The target is a STAS-like domain-containing protein from Pasteurella.

Target sequence: METVKILEILGDSPMARSQAKTIAKILPHQGNIQVDFKDVQIVGQGFADQLFRVFKNEHPNVNLIPINMSEDVEFMVRHVGGI

Starting nanobody binder, numbered sequentially along its chain: QVQLVESGGGLVQAGGSLRLSCAASGNIDSKYIMGWYRQTPGSQRELVATILSSGYAGAGNTNYVDSVKGRFTISGDNAKNTVYLQMSSLKPEDTAVYYCNLFQRPVGTREFKDYWGQGTQVTVSS

Predicted starting complex, target first:
Amino acid sequence: METVKILEILGDSPMARSQAKTIAKILPHQGNIQVDFKDVQIVGQGFADQLFRVFKNEHPNVNLIPINMSEDVEFMVRHVGGI
Amino acid sequence: QVQLVESGGGLVQAGGSLRLSCAASGNIDSKYIMGWYRQTPGSQRELVATILSSGYAGAGNTNYVDSVKGRFTISGDNAKNTVYLQMSSLKPEDTAVYYCNLFQRPVGTREFKDYWGQGTQVTVSS
Repeated sequence: METVKILEILGDSPMARSQAKTIAKILPHQGNIQVDFKDVQIVGQGFADQLFRVFKNEHPNVNLIPINMSEDVEFMVRHVGGI
Repeated sequence: QVQLVESGGGLVQAGGSLRLSCAASGNIDSKYIMGWYRQTPGSQRELVATILSSGYAGAGNTNYVDSVKGRFTISGDNAKNTVYLQMSSLKPEDTAVYYCNLFQRPVGTREFKDYWGQGTQVTVSS
């Protein structure tokens, strides 16, 4: 199972859809992928929507598994339908 | 602990409108998400719309699945912990059981919980 660490790539507060597209470029397009939010404080609605809805719709064989989410990140990921 | 009471479903002709309501009661935190999901037989329950509660900096922020944008509006009454889904320009593909959801981290816990209503049938005839 592959793991992508958001803090290392984007820092602690990714807000924009363009930042989610940066992550999408390095993700596998199938299989289970852990998305590690350790030490990420918040994410924007646009970031979360692009990663967990738009990318998922474009690659239906991918299963993104968010882990180590802060409270604010978990609410936002749920808000956009990511969990 | 948390109860959700849905109302407003029914049978409507294509192009028509319905308004769903969901009242939440029980141990409800100031931070929660309410929303509507729908399900047809043989399919997974899908998100329709969500709204953030008054306890968030972005209180009132909404999200919609693309197929309902411009046709459905979610709104809330924070004083009553009630959410509404105004459905307009209804299509036969909107036919489903609609479920109300509340998502929160209960006071004194670290884990989030989902609470679901029993569902209300919406049927759109052509």

All structures and binding effects here are computed, not measured, and may be mistaken.

Trial 1. In the binder, Leu52 of CDR2 rests against the target's His79, and Asp114 of CDR3 forms a salt bridge with the target's Arg78. What does Leu52→Pro + Asp114→Ser do?

Prediction: The pair is predicted to be harmful, and no reliable bound arrangement emerges. Serine gives up the charge pairing and proline may distort CDR2, but their effects cannot be separated. The starting design remains the current lead.

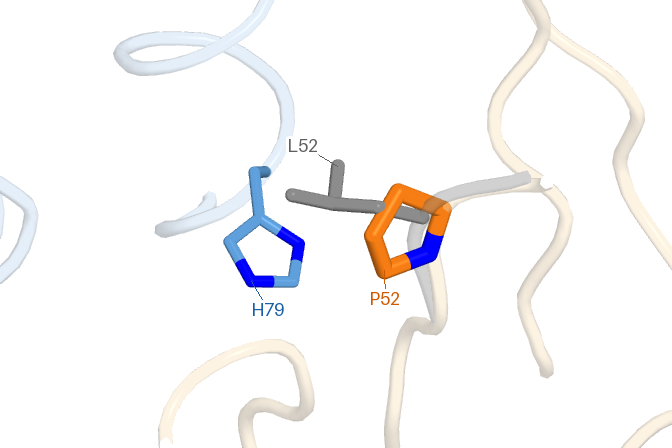
Leu52→Pro overlaid on the earlier pose near target His79, with the old side chain gray, the new one orange and target residues blue. Only one of the repeated predictions is pictured each time, with dashes for its possible hydrogen bonds; the text follows the consensus of the predictions, so the two can differ.

Trial 2. The binder's CDR3 sets Phe103 against target Phe75 and Arg78, and Phe112 against target Glu71, Glu74 and Phe75. How does Phe103→His + Phe112→His fare?

Prediction: These mutations are expected to be harmful, leaving the binder's placement uncertain. Histidine keeps a flat ring but is smaller and more polar, so it probably covers the target's Phe75 less well.

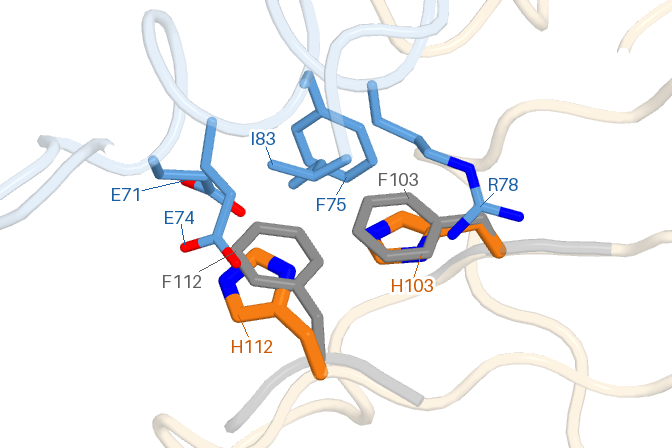
Phe103→His + Phe112→His overlaid on the earlier pose, with target Glu71, Glu74, Phe75 and Arg78.

Trial 3. Asn101 in the binder's CDR3 hydrogen-bonds to target Arg78. What follows from Asn101→Asp?

Prediction: The mutation is predicted to be harmful, with no dependable pose. A salt bridge might seem likely, but the binder's Asp114 already pairs with that arginine, and a second acid may cost more to desolvate than it returns.

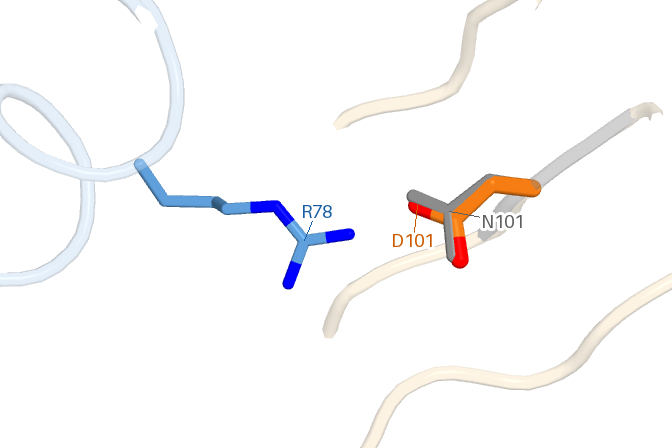
Asn101→Asp overlaid on the earlier pose beside target Arg78.

Trial 4. In the binder's CDR2, Ile51 only grazes target His79, while Tyr56 lies against target Phe75. What is the effect of Ile51→Gly + Tyr56→Trp?

Prediction: A harmful effect is predicted, and the complex cannot be modelled with confidence. Glycine could remove support from the loop, or tryptophan could be too bulky.

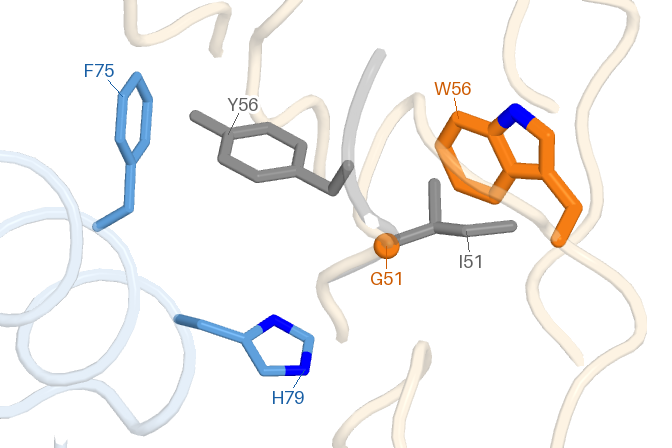
Ile51→Gly + Tyr56→Trp overlaid on the earlier pose, with target Phe75 and His79.

Trial 5. The binder's Ala57 in CDR2 makes no lasting contact with the target, and its Asn101 hydrogen-bonds to target Arg78. What about Ala57→Pro + Asn101→Leu?

Prediction: Together they are predicted to be helpful, and both enter the current lead. Pro57 meets target Ile42, Leu101 just brushes Arg78, and the binder's Tyr56 gains a hydrogen bond to the backbone of target Asp72. Proline may steady the loop while adding nonpolar contact, though neither mutation can be credited alone.

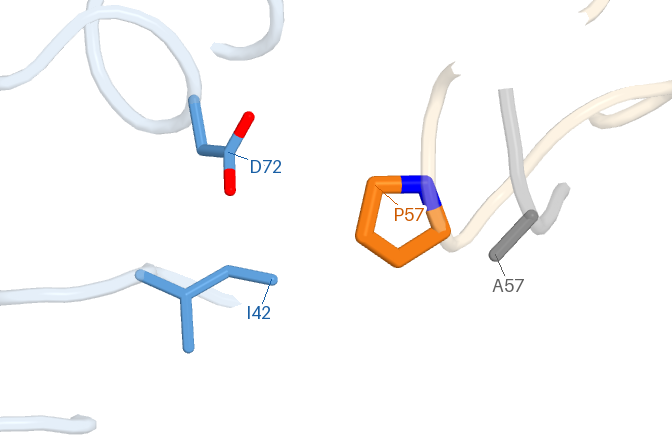
Ala57→Pro with target Ile42 and Asp72.

Trial 6. Besides that backbone hydrogen bond, the binder's Tyr56 now lies against target Asp72, Phe75 and Met76. How does Tyr56→Phe compare with the current lead?

Prediction: Removing the hydroxyl is predicted to be helpful, and Phe56 is carried forward. The ring keeps only its contact with Phe75, so the contacts do not explain the gain. Perhaps the hydrogen bond never repaid the cost of drawing a polar group out of water.

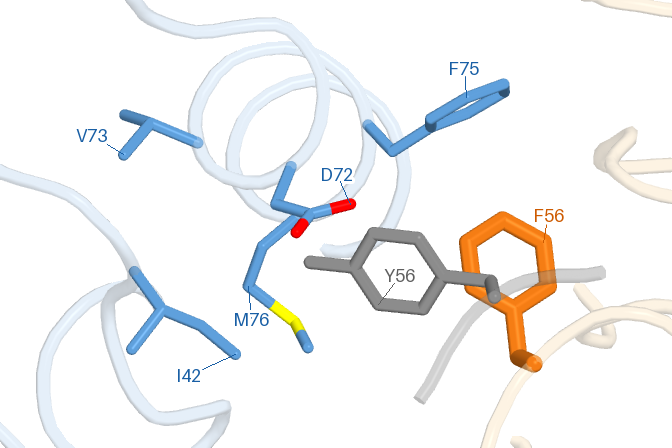
Tyr56→Phe among target Ile42, Asp72, Phe75 and Met76.

Trial 7. The binder's Asp114 still forms its salt bridge with target Arg78. What happens with Asp114→Leu?

Prediction: This is expected to be very harmful. Leu114 and the binder's Phe103 now touch target Ile83, and the binder's framework Tyr37 trades its hydrogen bond with Arg78 for one to the Ile83 backbone. These new contacts apparently cannot replace the charge pairing with arginine.

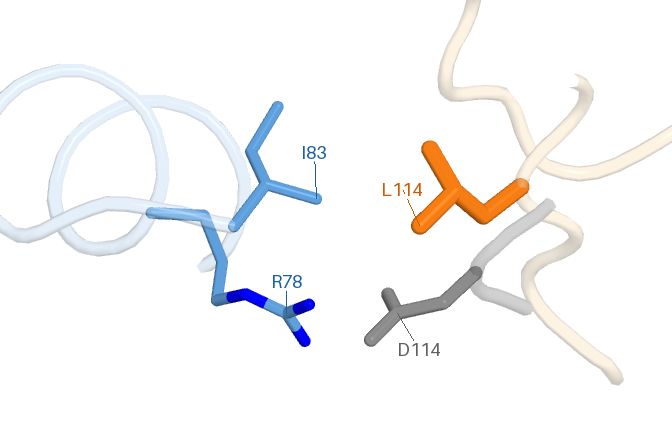
Asp114→Leu with target Arg78 and Ile83.

Trial 8. The binder's Ile51 makes glancing contact with target His79, and its Phe103 sits against target Phe75 and Arg78. Where does Ile51→Ala + Phe103→Thr lead?

Prediction: The combination is predicted to be strongly harmful, and no trustworthy pose is found. Threonine lacks the broad face that a ring offers to phenylalanine and arginine, although shrinking Ile51 may also contribute.

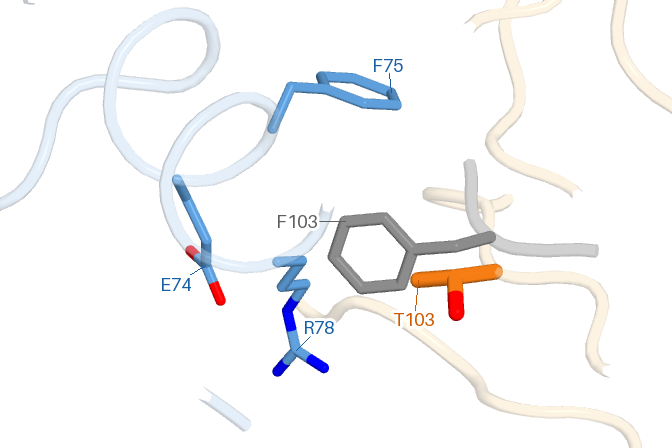
Phe103→Thr near target Glu74, Phe75 and Arg78.

Trial 9. With the binder's Ile51 at the fringe of target His79, what does Ile51→Val do alone?

Prediction: It is predicted to be harmless but brings no clear gain, so the current lead keeps isoleucine. Valine grazes His79 in the same way, probably because a similar branched, nonpolar side chain serves equally well here.

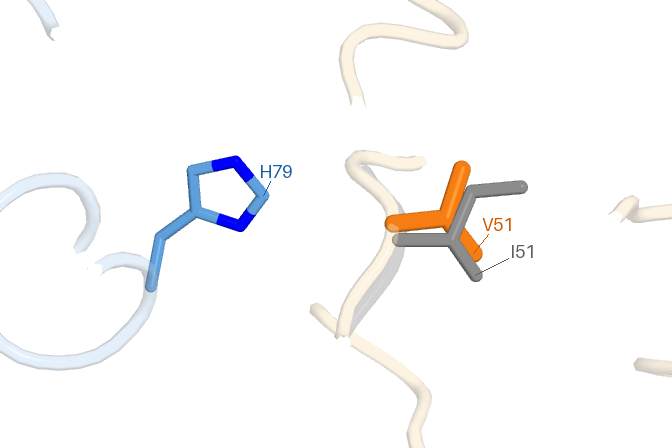
Ile51→Val beside target His79.

Trial 10. Ile33 in the binder's CDR1 nestles against target Phe75, Arg78 and His79, and its Phe112 covers target Glu71, Glu74 and Phe75. What comes of Ile33→Asp + Phe112→Asp?

Prediction: The computed effect is very harmful, with no credible placement of the binder. Both mutations replace nonpolar cover on Phe75 with charge, and Asp112 would probably also repel the two glutamates.

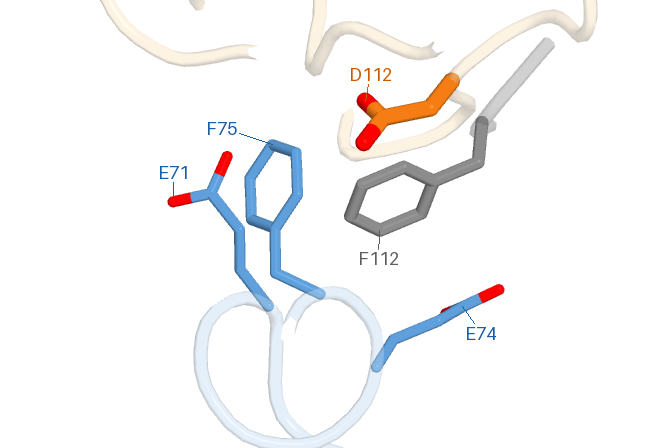
Phe112→Asp overlaid on the earlier pose, with target Glu71, Glu74 and Phe75.

Trial 11. The binder's Phe56 and Phe103 both touch target Phe75, and Phe103 also meets target Arg78. How does Phe56→Leu + Phe103→Glu turn out?

Prediction: This pair is expected to be highly harmful, and the bound arrangement is unresolved. Phe75 loses aromatic partners in both loops, and any attraction between glutamate and Arg78 seems insufficient to compensate.

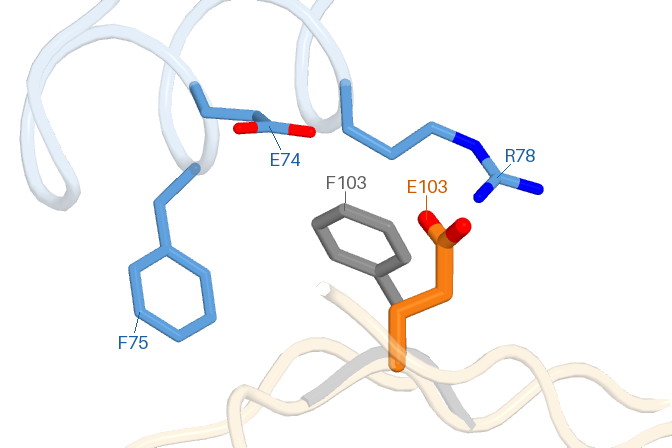
Phe103→Glu overlaid on the earlier pose, with target Glu74, Phe75 and Arg78.

Trial 12. The ring of the binder's Phe112 lies along target Glu71, Glu74 and Phe75. What is the result of Phe112→Tyr?

Prediction: The added hydroxyl is predicted to be very harmful. Tyr112 still touches Glu74 and Phe75 but loses Glu71, a modest change that hardly explains so large a penalty. The site may lack room or a suitable partner for the hydroxyl.

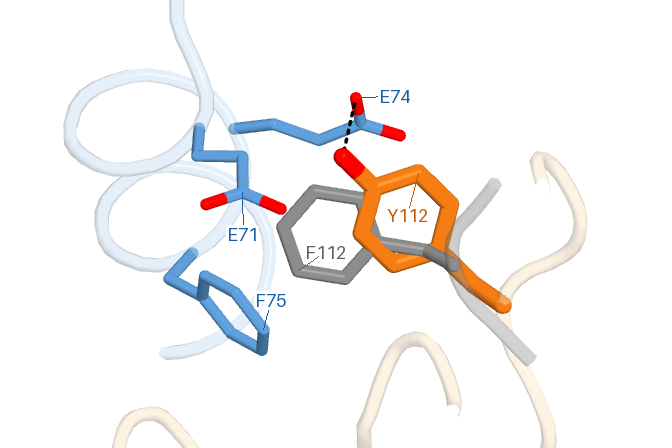
Phe112→Tyr with target Glu71, Glu74 and Phe75.

Trial 13. In the current lead, Phe56 contacts target Phe75 and Leu101 leans on target Arg78. What does Phe56→Trp + Leu101→Asp bring?

Prediction: A strongly harmful outcome is predicted, and the binder shifts position. Trp56 spreads over target Ile42, Asp72, Phe75 and Met76, while Asp101 has no stable partner. The binder's Tyr37 loses its hydrogen bond to Arg78, and its Thr50 switches from the backbone of target His79 to target Gln45. The larger ring may displace the binder, but Asp101 was already unfavorable alone in trial 3.

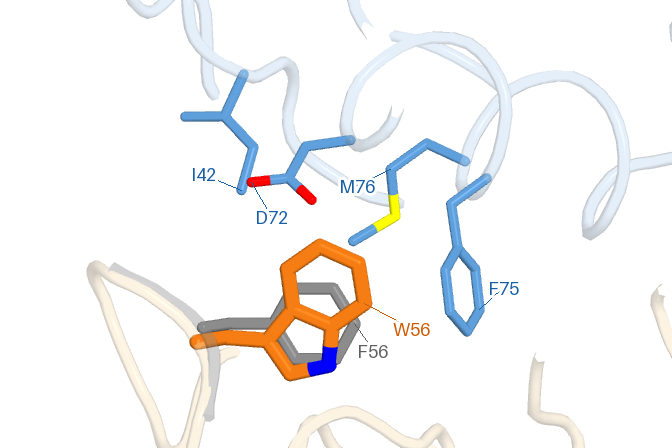
Phe56→Trp with target Ile42, Asp72, Phe75 and Met76, the old binder overlaid on the new pose.

Trial 14. The binder's Phe112 spans Glu71, Glu74 and Phe75 on a target helix. How does Phe112→Pro fare?

Prediction: Proline here is expected to be very harmful. It makes no sustained contact with the target, and the binder's Tyr37 loses its bond to Arg78. The binder's Phe103 reaches Glu74 and its Lys113 forms a salt bridge there, but these seem poor substitutes for the ring. Proline may also reshape CDR3.

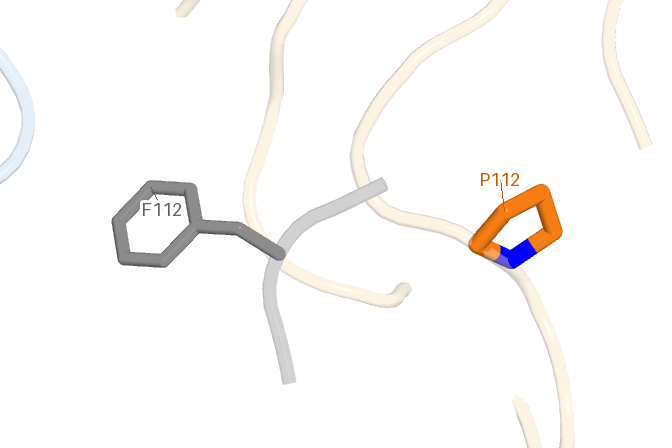
Phe112→Pro, with the old binder overlaid on the new pose and no target residue near enough to draw.

Trial 15. The binder's Ile33 touches target Phe75, Arg78 and His79, while its Gly58 in CDR2 has no regular partner. What is the effect of Ile33→Leu + Gly58→Phe?

Prediction: The pair is predicted to be helpful, and both join the current lead. Leu33 keeps the same neighbors, and Phe58 settles against target Met15, Ile42 and Met76. The binder's Pro57 rests on Ile42 and its Asn61 gains a hydrogen bond to target Gln45, although Tyr37 loses its bond to Arg78. Covering the nonpolar patch is a plausible source of the gain, but neither mutation is tried alone.

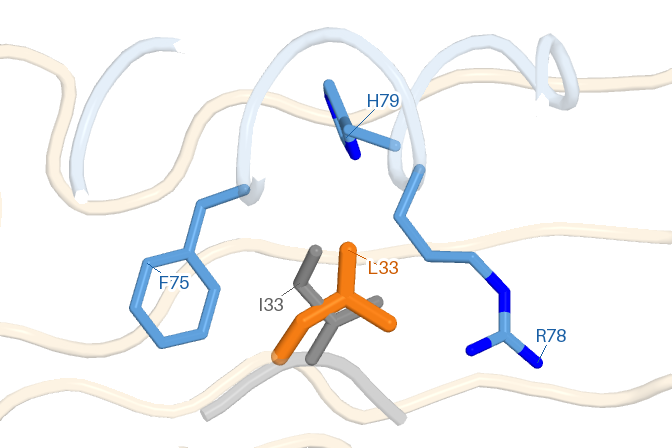
Ile33→Leu with target Phe75, Arg78 and His79.

Trial 16. The binder's Phe56 still lies against target Phe75. What follows from Phe56→Lys?

Prediction: Lysine is predicted to be harmful and is not kept. It finds no consistent partner, and although the binder's Leu52 now reaches Phe75, Pro57 leaves target Ile42, Phe58 leaves target Met76 and Asn61 loses its bond to target Gln45. The ring at 56 probably helps seat the whole loop.

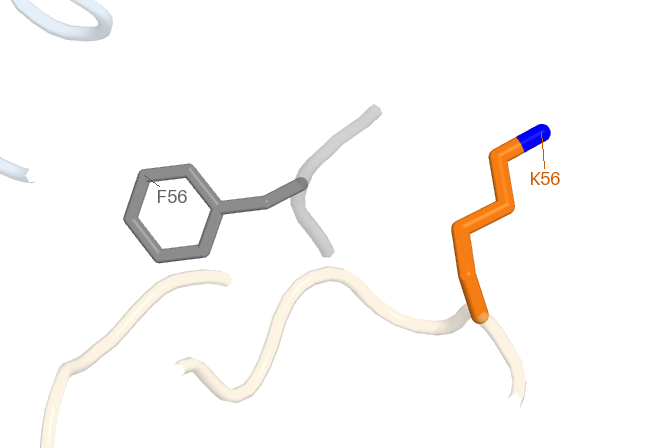
Phe56→Lys, with the old binder overlaid on the new pose and no target residue within drawing range.

The best design overall comes from trial 15 and carries Ile33→Leu + Tyr56→Phe + Ala57→Pro + Gly58→Phe + Asn101→Leu. It is predicted to be far better than the start, with moderate confidence in its modelled interface.

Final sequence: QVQLVESGGGLVQAGGSLRLSCAASGNIDSKYLMGWYRQTPGSQRELVATILSSGFPFAGNTNYVDSVKGRFTISGDNAKNTVYLQMSSLKPEDTAVYYCLLFQRPVGTREFKDYWGQGTQVTVSS

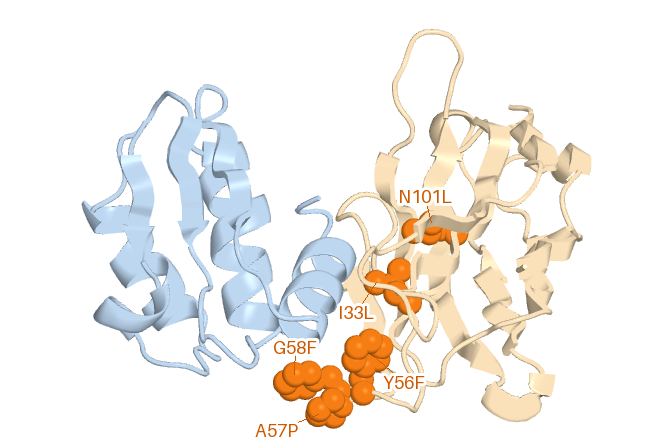
The whole final complex, with the target pale blue, the binder pale orange and side chains that differ from the start as orange spheres.

The predictions favor a binder that surrounds the target's Phe75 with nonpolar side chains: leucine or isoleucine at binder position 33 and phenylalanine at 56, 103 and 112. The evidence is most direct at 56 and 112, where even tyrosine does worse, while 33 and 103 change only in pairs. Pro57 and Phe58, each introduced alongside another mutation, extend this cover toward target Met15, Ile42 and Met76.

Around that core, the predictions favor keeping the binder's Asp114 paired with target Arg78. The final model also has the binder's Lys31 and Arg105 facing the acidic Glu71 and Asp72 region, its Thr50 and Asn63 hydrogen-bonding to target His79, its Asn61 and Thr62 bonding to target Gln45, and its Asp66 pairing with target Arg53, though none of these binder residues is varied. They argue against an acid at 101, charged or small replacements for the rings around Phe75, and trading the Asp114 salt bridge for nonpolar contact.